The target is an NlpC/P60 family protein from Campylobacter concisus, possibly a single domain of it.

Target sequence: QMTGEIIDEDNDREDKKFGSFFKKYLNTRAGGDCSGFVSIVNAKYQNMYFDEKTINRYYDNGGRKSKAIYNFYESKNLITHKNPKIGDLVFFSNTLGKGVQKNKDKKNITHVGIVTAVLGDETVKFIHNSGGKIIHSYMNLKQKNVHLKGNQEINSYLVRCSNSSCLAANRFAGYGKAK

Starting minibinder sequence: SVADLSKLELMRRLFRFLENPGGAEPDPETAAELRRFLREKFGITSAEIARETASPERRDRFFDRLMEAL

Co-folded model of the target and the binder:
Amino acid sequence: QMTGEIIDEDNDREDKKFGSFFKKYLNTRAGGDCSGFVSIVNAKYQNMYFDEKTINRYYDNGGRKSKAIYNFYESKNLITHKNPKIGDLVFFSNTLGKGVQKNKDKKNITHVGIVTAVLGDETVKFIHNSGGKIIHSYMNLKQKNVHLKGNQEINSYLVRCSNSSCLAANRFAGYGKAK
Amino acid sequence: SVADLSKLELMRRLFRFLENPGGAEPDPETAAELRRFLREKFGITSAEIARETASPERRDRFFDRLMEAL
Repeated sequence: QMTGEIIDEDNDREDKKFGSFFKKYLNTRAGGDCSGFVSIVNAKYQNMYFDEKTINRYYDNGGRKSKAIYNFYESKNLITHKNPKIGDLVFFSNTLGKGVQKNKDKKNITHVGIVTAVLGDETVKFIHNSGGKIIHSYMNLKQKNVHLKGNQEINSYLVRCSNSSCLAANRFAGYGKAK
Repeated sequence: SVADLSKLELMRRLFRFLENPGGAEPDPETAAELRRFLREKFGITSAEIARETASPERRDRFFDRLMEAL
């Protein structure tokens, strides 16, 4: 019913909502990688997500920081799969390597971002360091295999591949909620 | 109580409060608690809140400084 530049964008929800707090990072290289981005936000704002010394105890042997953060949240029963709030962490599994890799180990956490909006069609917008650059991406858990709904992106590719298994909703591993 | 909230939940509520500090957002009881919290923790008065929230740009800088201090 609406044309290209929809009325909701004129409403500028990011300026009036907490999610706009994070947009100062867009198009920067903040943090270097996905967990590095979360780490610099964490450090700047008085350990809003975790205490760094505590996280050191949660690494798998030879593991990634994104998994260590996930392990910490899991240990506190703070991993949820629905009803995210703006500012929550969002975790993804099996996002490294070639996209045909099956997502069989749902505990192989390889990526993390920060929720910045929940849209009217339940598409979740998140901000993250992707390949060294801070961008927004999208996820819709109700339409896991849909990249575009009309001209609107509702699931971003988190793995470079040609099929729906590489869409964000199919790699989703949970939200990390404030205690 | 505001003092028992996680940092992130405090950030969410304070952000909403600062969008219209003269009103009753998110509700009158919470708004009163946040006003009291800012006064007790930082010595910030209602007049200062009004001044720092006079424009979206000032409000955003004020919010950022509060979050760095908390």

All structures and outcomes here are computed rather than measured, and real binding may differ.

## Variant 1

The binder edits are E to S at position 9, E to F at 19 and E to D at 68. Calculations indicate that they strongly disfavor complex formation. Originally, E9 and E68 form salt bridges with target K85 and K44 respectively, while E19 rests against target K16. Removing or shortening acids may weaken attraction to these lysines, but no reliable pose emerges to confirm this.

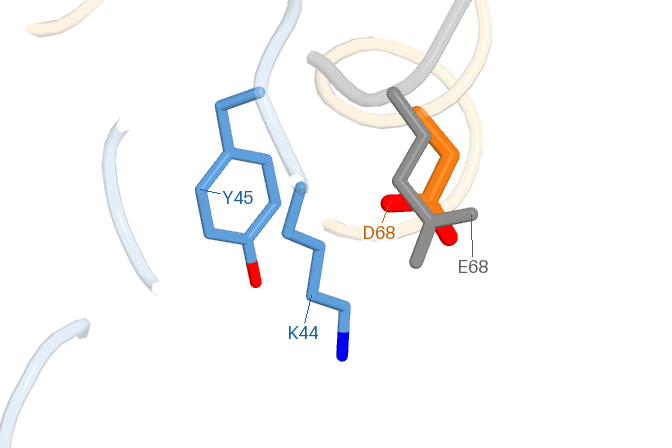
E to D at position 68, overlaid on the earlier pose near K44 and Y45, with the old side chain gray, the new orange and target residues blue. The close-ups each come from a single predicted structure, whose polar contacts are dashed; the description keeps to bonds found in a majority of the models.

## Variant 2

The edit is M to A at position 67, in helix 4. This variant is predicted to gain substantial affinity and becomes the incumbent. Both side chains pack against target Y45, and the only new contact brings binder R16 near the like-charged target K17. The contacts do not explain the gain, though a smaller side chain may let the helix seat more comfortably.

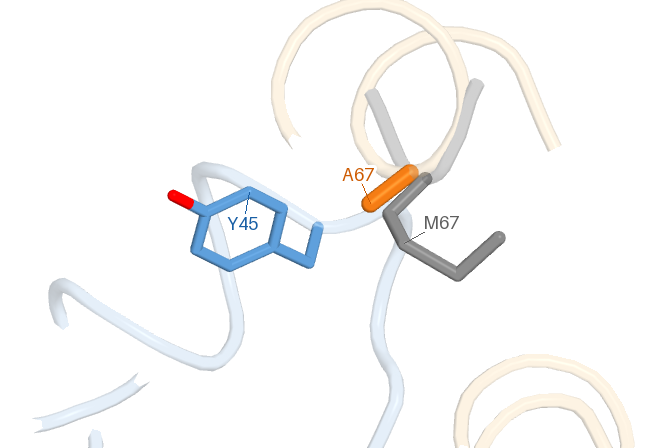
M to A at position 67, beside target Y45.

## Variant 3

Changing F to V at position 63, E to A at 68 and L to R at 70 is a large predicted loss for binding. The incumbent's F63 lies against target F18 and F21, E68 pairs with target K44, and L70 only grazes target Q46. The variant cannot be placed confidently. Valine may be too small for the aromatic patch, but that edit is not isolated.

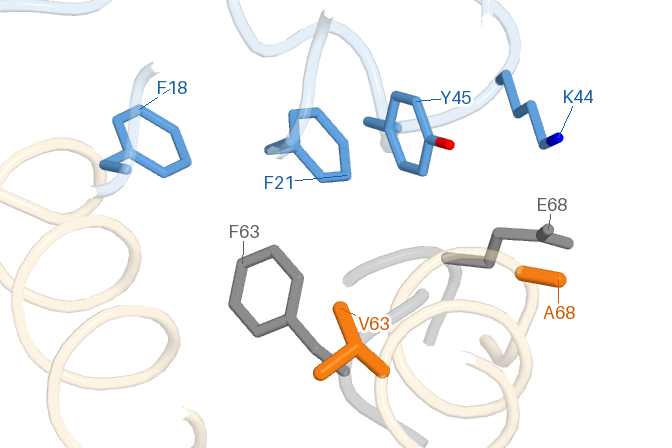
F to V at position 63 and E to A at 68, overlaid near target F18, F21, K44 and Y45.

## Variant 4

With K to R at position 7, M to F at 11 and E to A at 68, the binder's modelled hold is essentially unchanged, so the incumbent stays. R7 loses a hydrogen bond to the target Q46 backbone but reaches target M48. F11 trades target F21 for Y45. A68 gives up target K44 while keeping its backbone hydrogen bond to Q46, and binder E9 loses target K85. These salt bridges appear dispensable, unless new packing compensates.

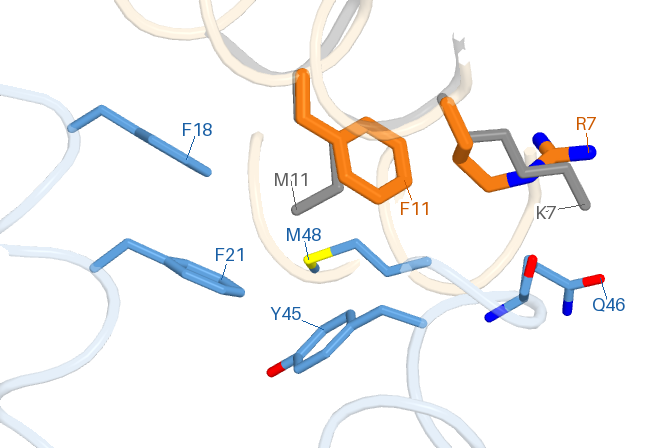
K to R at position 7 and M to F at 11, among target F18, F21, Y45, Q46 and M48.

## Variant 5

For R to L at position 12 and D to E at 64, the computed verdict is a large loss, with no dependable pose. In helix 1, R12 pairs with target D88, hydrogen bonds to the target I86 backbone and packs on target F18 and K85. Leucine cannot supply those polar interactions. The other edit keeps the charge that pairs with target K24, making arginine's removal the likelier cause.

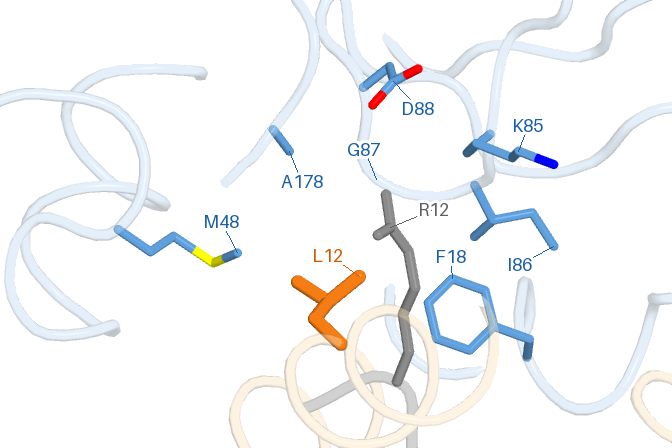
R to L at position 12, near target F18, K85, I86 and D88.

## Variant 6

With F to T at position 15 and L to K at 70, the interface is predicted to bind far worse. T15 still touches target K17 and F18, and position 70 remains peripheral. Binder L8 and M11 gain contacts, but F63 loses target F18. A small, branched threonine may support this aromatic cluster less well than a ring does.

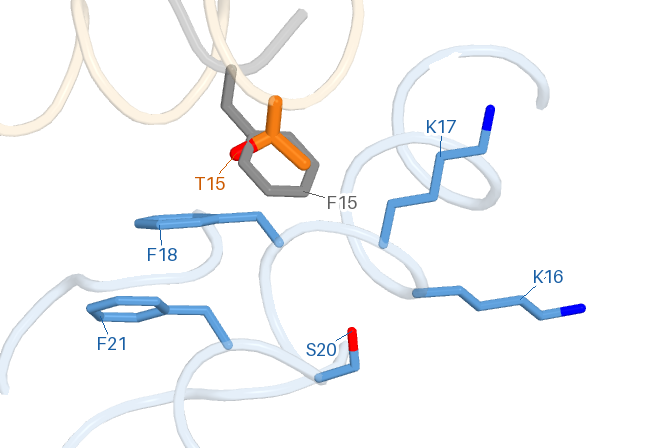
F to T at position 15, near target K17, F18 and F21.

## Variant 7

The edits are L to F at position 8, F to M at 15 and E to G at 68. Calculations indicate that they strongly disfavor binding, leaving the pose uncertain. The incumbent's L8 fits against target F18, G87 and A178, where phenylalanine may be too bulky. Losing the ring at 15 or loosening helix 4 with glycine could also contribute.

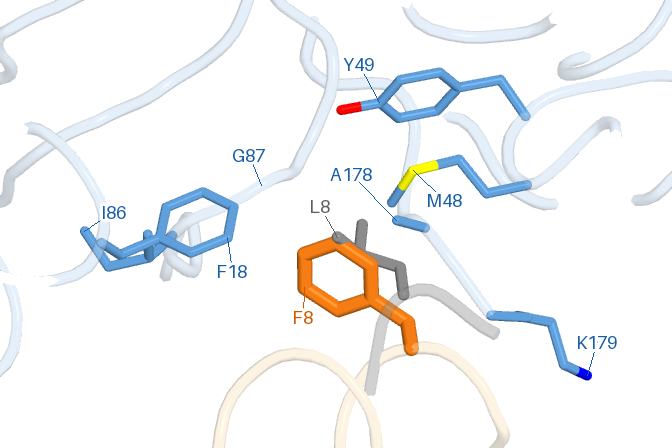
L to F at position 8, near target F18, G87 and A178.

## Variant 8

The variant with E to R at position 9, F to L at 63 and D to E at 64 is expected to lose much of its affinity. No convincing complex is modelled. Arginine puts a positive charge where E9 pairs with target K85, and leucine removes the ring facing target F18 and F21. Either could be costly.

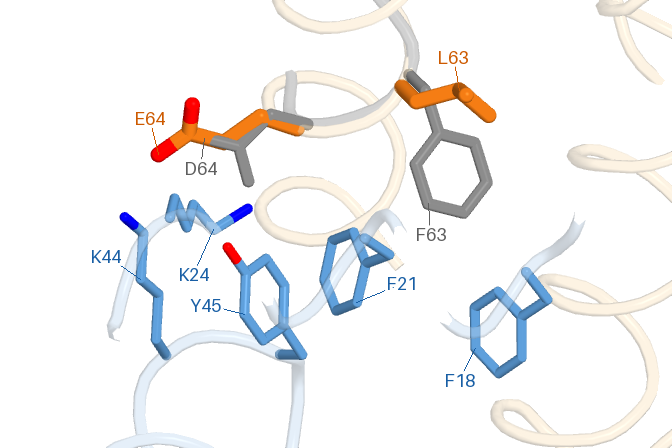
F to L at position 63 and D to E at 64, overlaid near target F18, F21, K24 and Y45.

## Variant 9

Changing K to E at position 7 and E to L at 19 is a large predicted loss, without a trustworthy pose. The incumbent's K7 packs on target Q46 and hydrogen bonds to its backbone, whereas E19 only brushes target K16 and K17. Glutamate cannot donate that hydrogen bond, which may account for some of the loss.

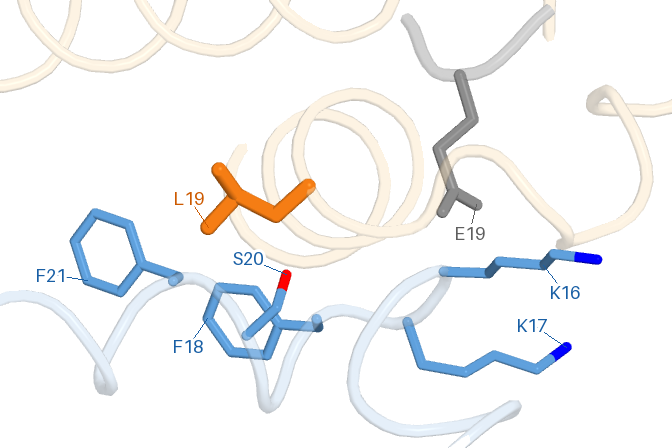
E to L at position 19, overlaid near target K16 and K17.

## Variant 10

With K to S at position 7 and D to Y at 64, the predicted hold loosens sharply and the binder's placement becomes uncertain. Serine lacks lysine's reach toward target Q46. D64 pairs with target K24 and hydrogen bonds to target Y45, so a bulky, neutral tyrosine plausibly disrupts a site suited to an acid.

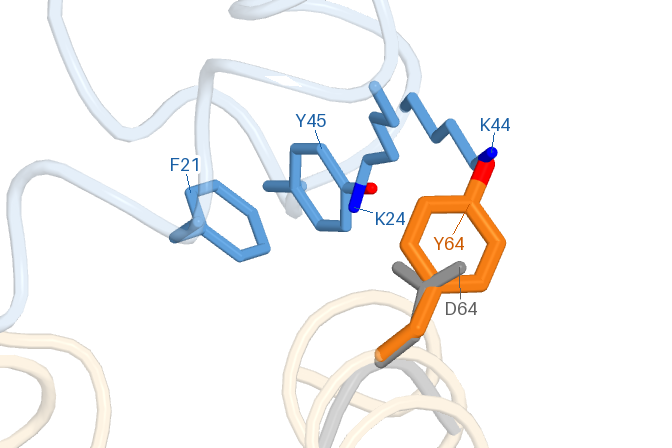
D to Y at position 64, overlaid near target K24, K44 and Y45.

## Variant 11

For F to H at position 15, D to E at 64 and A to R at 69, the computed verdict is a gain, and all three edits enter the incumbent. H15 keeps a ring against target K17 and F18, while R69 hardly meets the target. The longer E64 retains target K24 and Y45 and adds a salt bridge to K44. Binder L8 also reaches target M48, and A67 target F21.

The added bridge is a plausible contributor, though no edit is isolated. The result also suggests that E64 is not the main problem in variants 5 and 8.

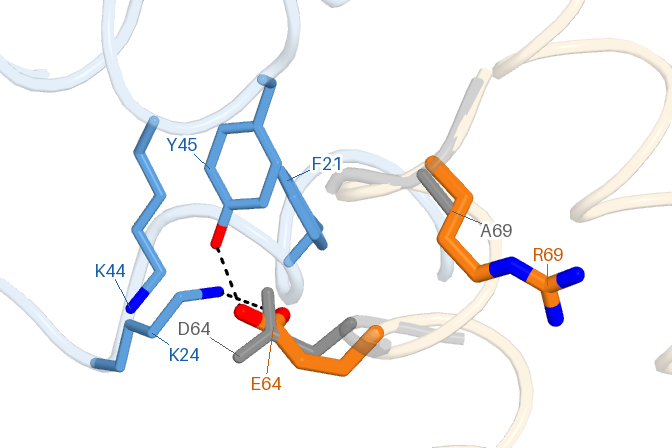
D to E at position 64 and A to R at 69, with target K24, K44 and Y45.

## Variant 12

With L to I at position 8, R to N at 16 and A to F at 67, the interface is predicted to bind far worse, and no pose is secure. R16 has no steady target contact to lose. Isoleucine's branching may spoil the fit against target F18, M48, G87 and A178, while phenylalanine may crowd target F21 and Y45.

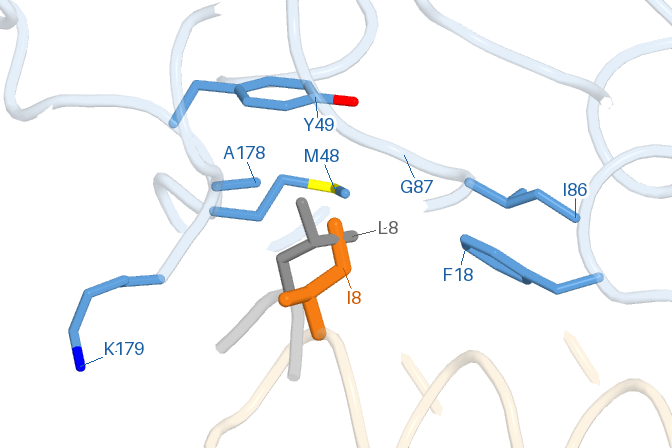
L to I at position 8, near target F18, M48, G87 and A178.

## Variant 13

The edits are S to K at position 6, E to I at 64 and A to D at 67. Calculations indicate that they strongly disfavor complex formation. With no firm pose, the causes remain conjectural. Isoleucine removes the acid bridging target K24 and K44, aspartate places charge against target F21 and Y45, and lysine could repel target K179.

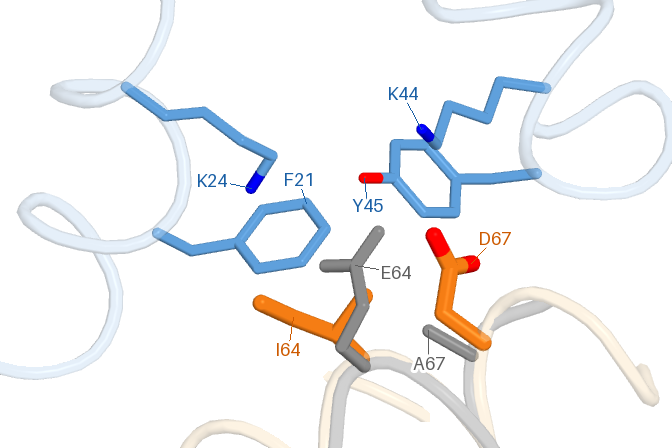
E to I at position 64 and A to D at 67, overlaid near target F21, K24, K44 and Y45.

## Variant 14

The variant with R to P at position 16 is expected to lose affinity. Neither residue contacts the target steadily, and binder S6 and R69 actually gain contacts, so the contacts do not explain the loss. Proline may distort helix 1 immediately beside H15.

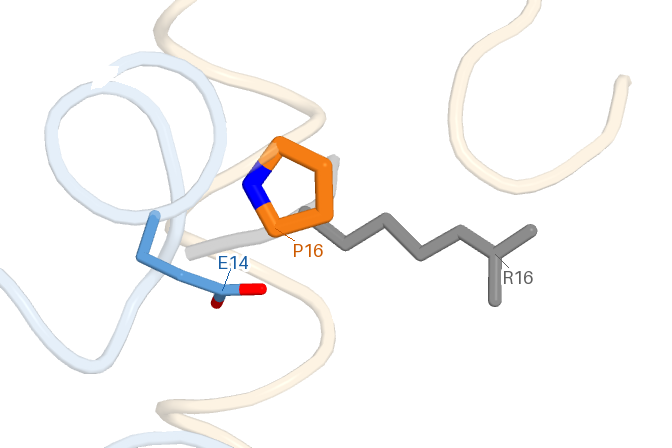
R to P at position 16, with target E14.

## Variant 15

Changing S to N at position 6 is a large predicted loss, leaving no credible pose. S6 only skims target A178 and K179, too little to explain the result. It sits just before helix 1, where serine may cap the helix or fit a tight space better than asparagine.

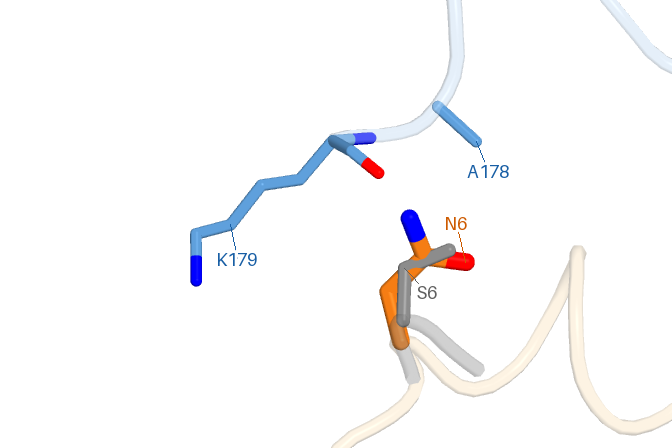
S to N at position 6, overlaid near target A178 and K179.

## Variant 16

With R to E at position 12, E to A at 19 and F to V at 63, the modelled hold loosens greatly and the pose is unresolved. E19 is marginal, but glutamate at 12 would face the like-charged target D88, and valine again removes the ring against target F18 and F21. This echoes earlier losses without separating their causes.

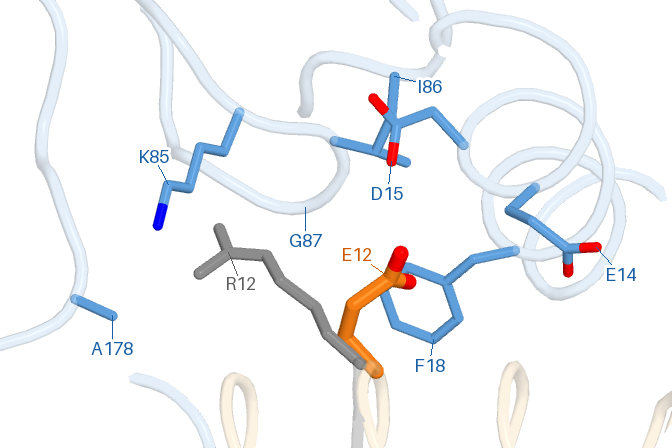
R to E at position 12, overlaid near target F18, K85 and I86.

## Variant 17

For F to L at position 37 and E to Q at 68, the computed verdict is a gain, and both edits are kept. Position 37, in helix 2, has no steady target contact before or after. Q68 loses the salt bridge to target K44 but still packs on K44 and Y45 and keeps the backbone hydrogen bond to target Q46. Binder S6 gains target K179, while A67 loses target F21. With E64 already pairing with K44, another acid may be unnecessary, but the contacts do not clearly explain the gain.

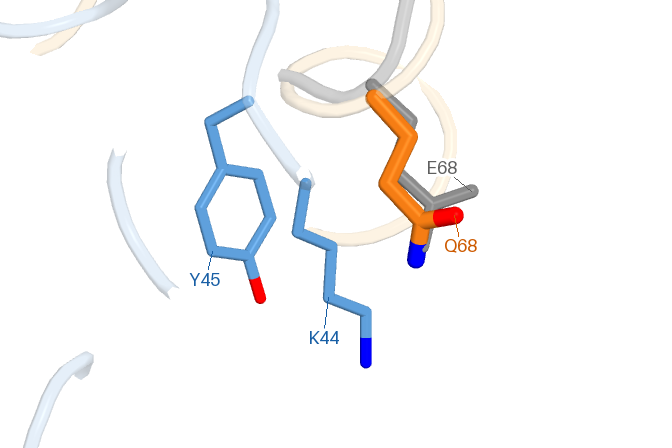
E to Q at position 68, beside target K44 and Y45.

## What the target favors

Variant 17 is the best design overall, with a confidently modelled interface and far better predicted binding than the start. It carries H15, L37, E64, A67, Q68 and R69.

Final sequence: SVADLSKLELMRRLHRFLENPGGAEPDPETAAELRRLLREKFGITSAEIARETASPERRDRFFERLAQRL

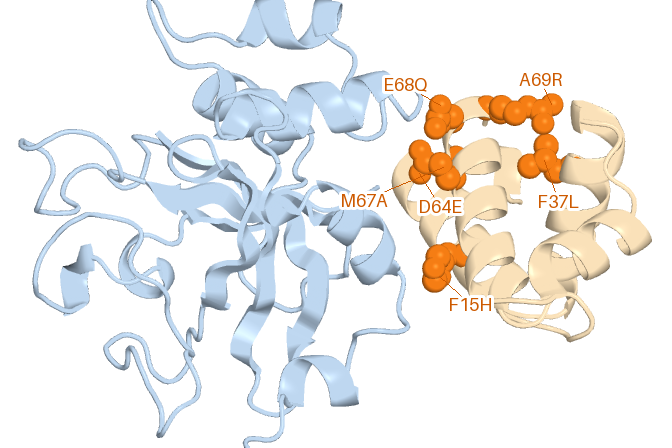
The final complex, with the target pale blue, the binder pale orange and side chains that differ from the start as orange spheres.

The predictions favor covering the target's F18, F21, Y45 and M48 with binder helices 1 and 4. This means leucine at position 8, methionine or perhaps phenylalanine at 11, a ring at 15, phenylalanine at 63 and a small alanine at 67.

Around that patch, they favor arginine at 12 for target D88 and the I86 backbone, and an acid at 64, with glutamate reaching both target K24 and K44. A long hydrogen bond donor suits position 7, serine suits position 6, and position 68 can be neutral.

They discourage asparagine at 6, proline at 16, bulk or charge at 67, and giving up R12, F63 or the acid at 64. Only the lessons at 6, 16 and 67 draw on single edits, and the rest are inferred from combinations.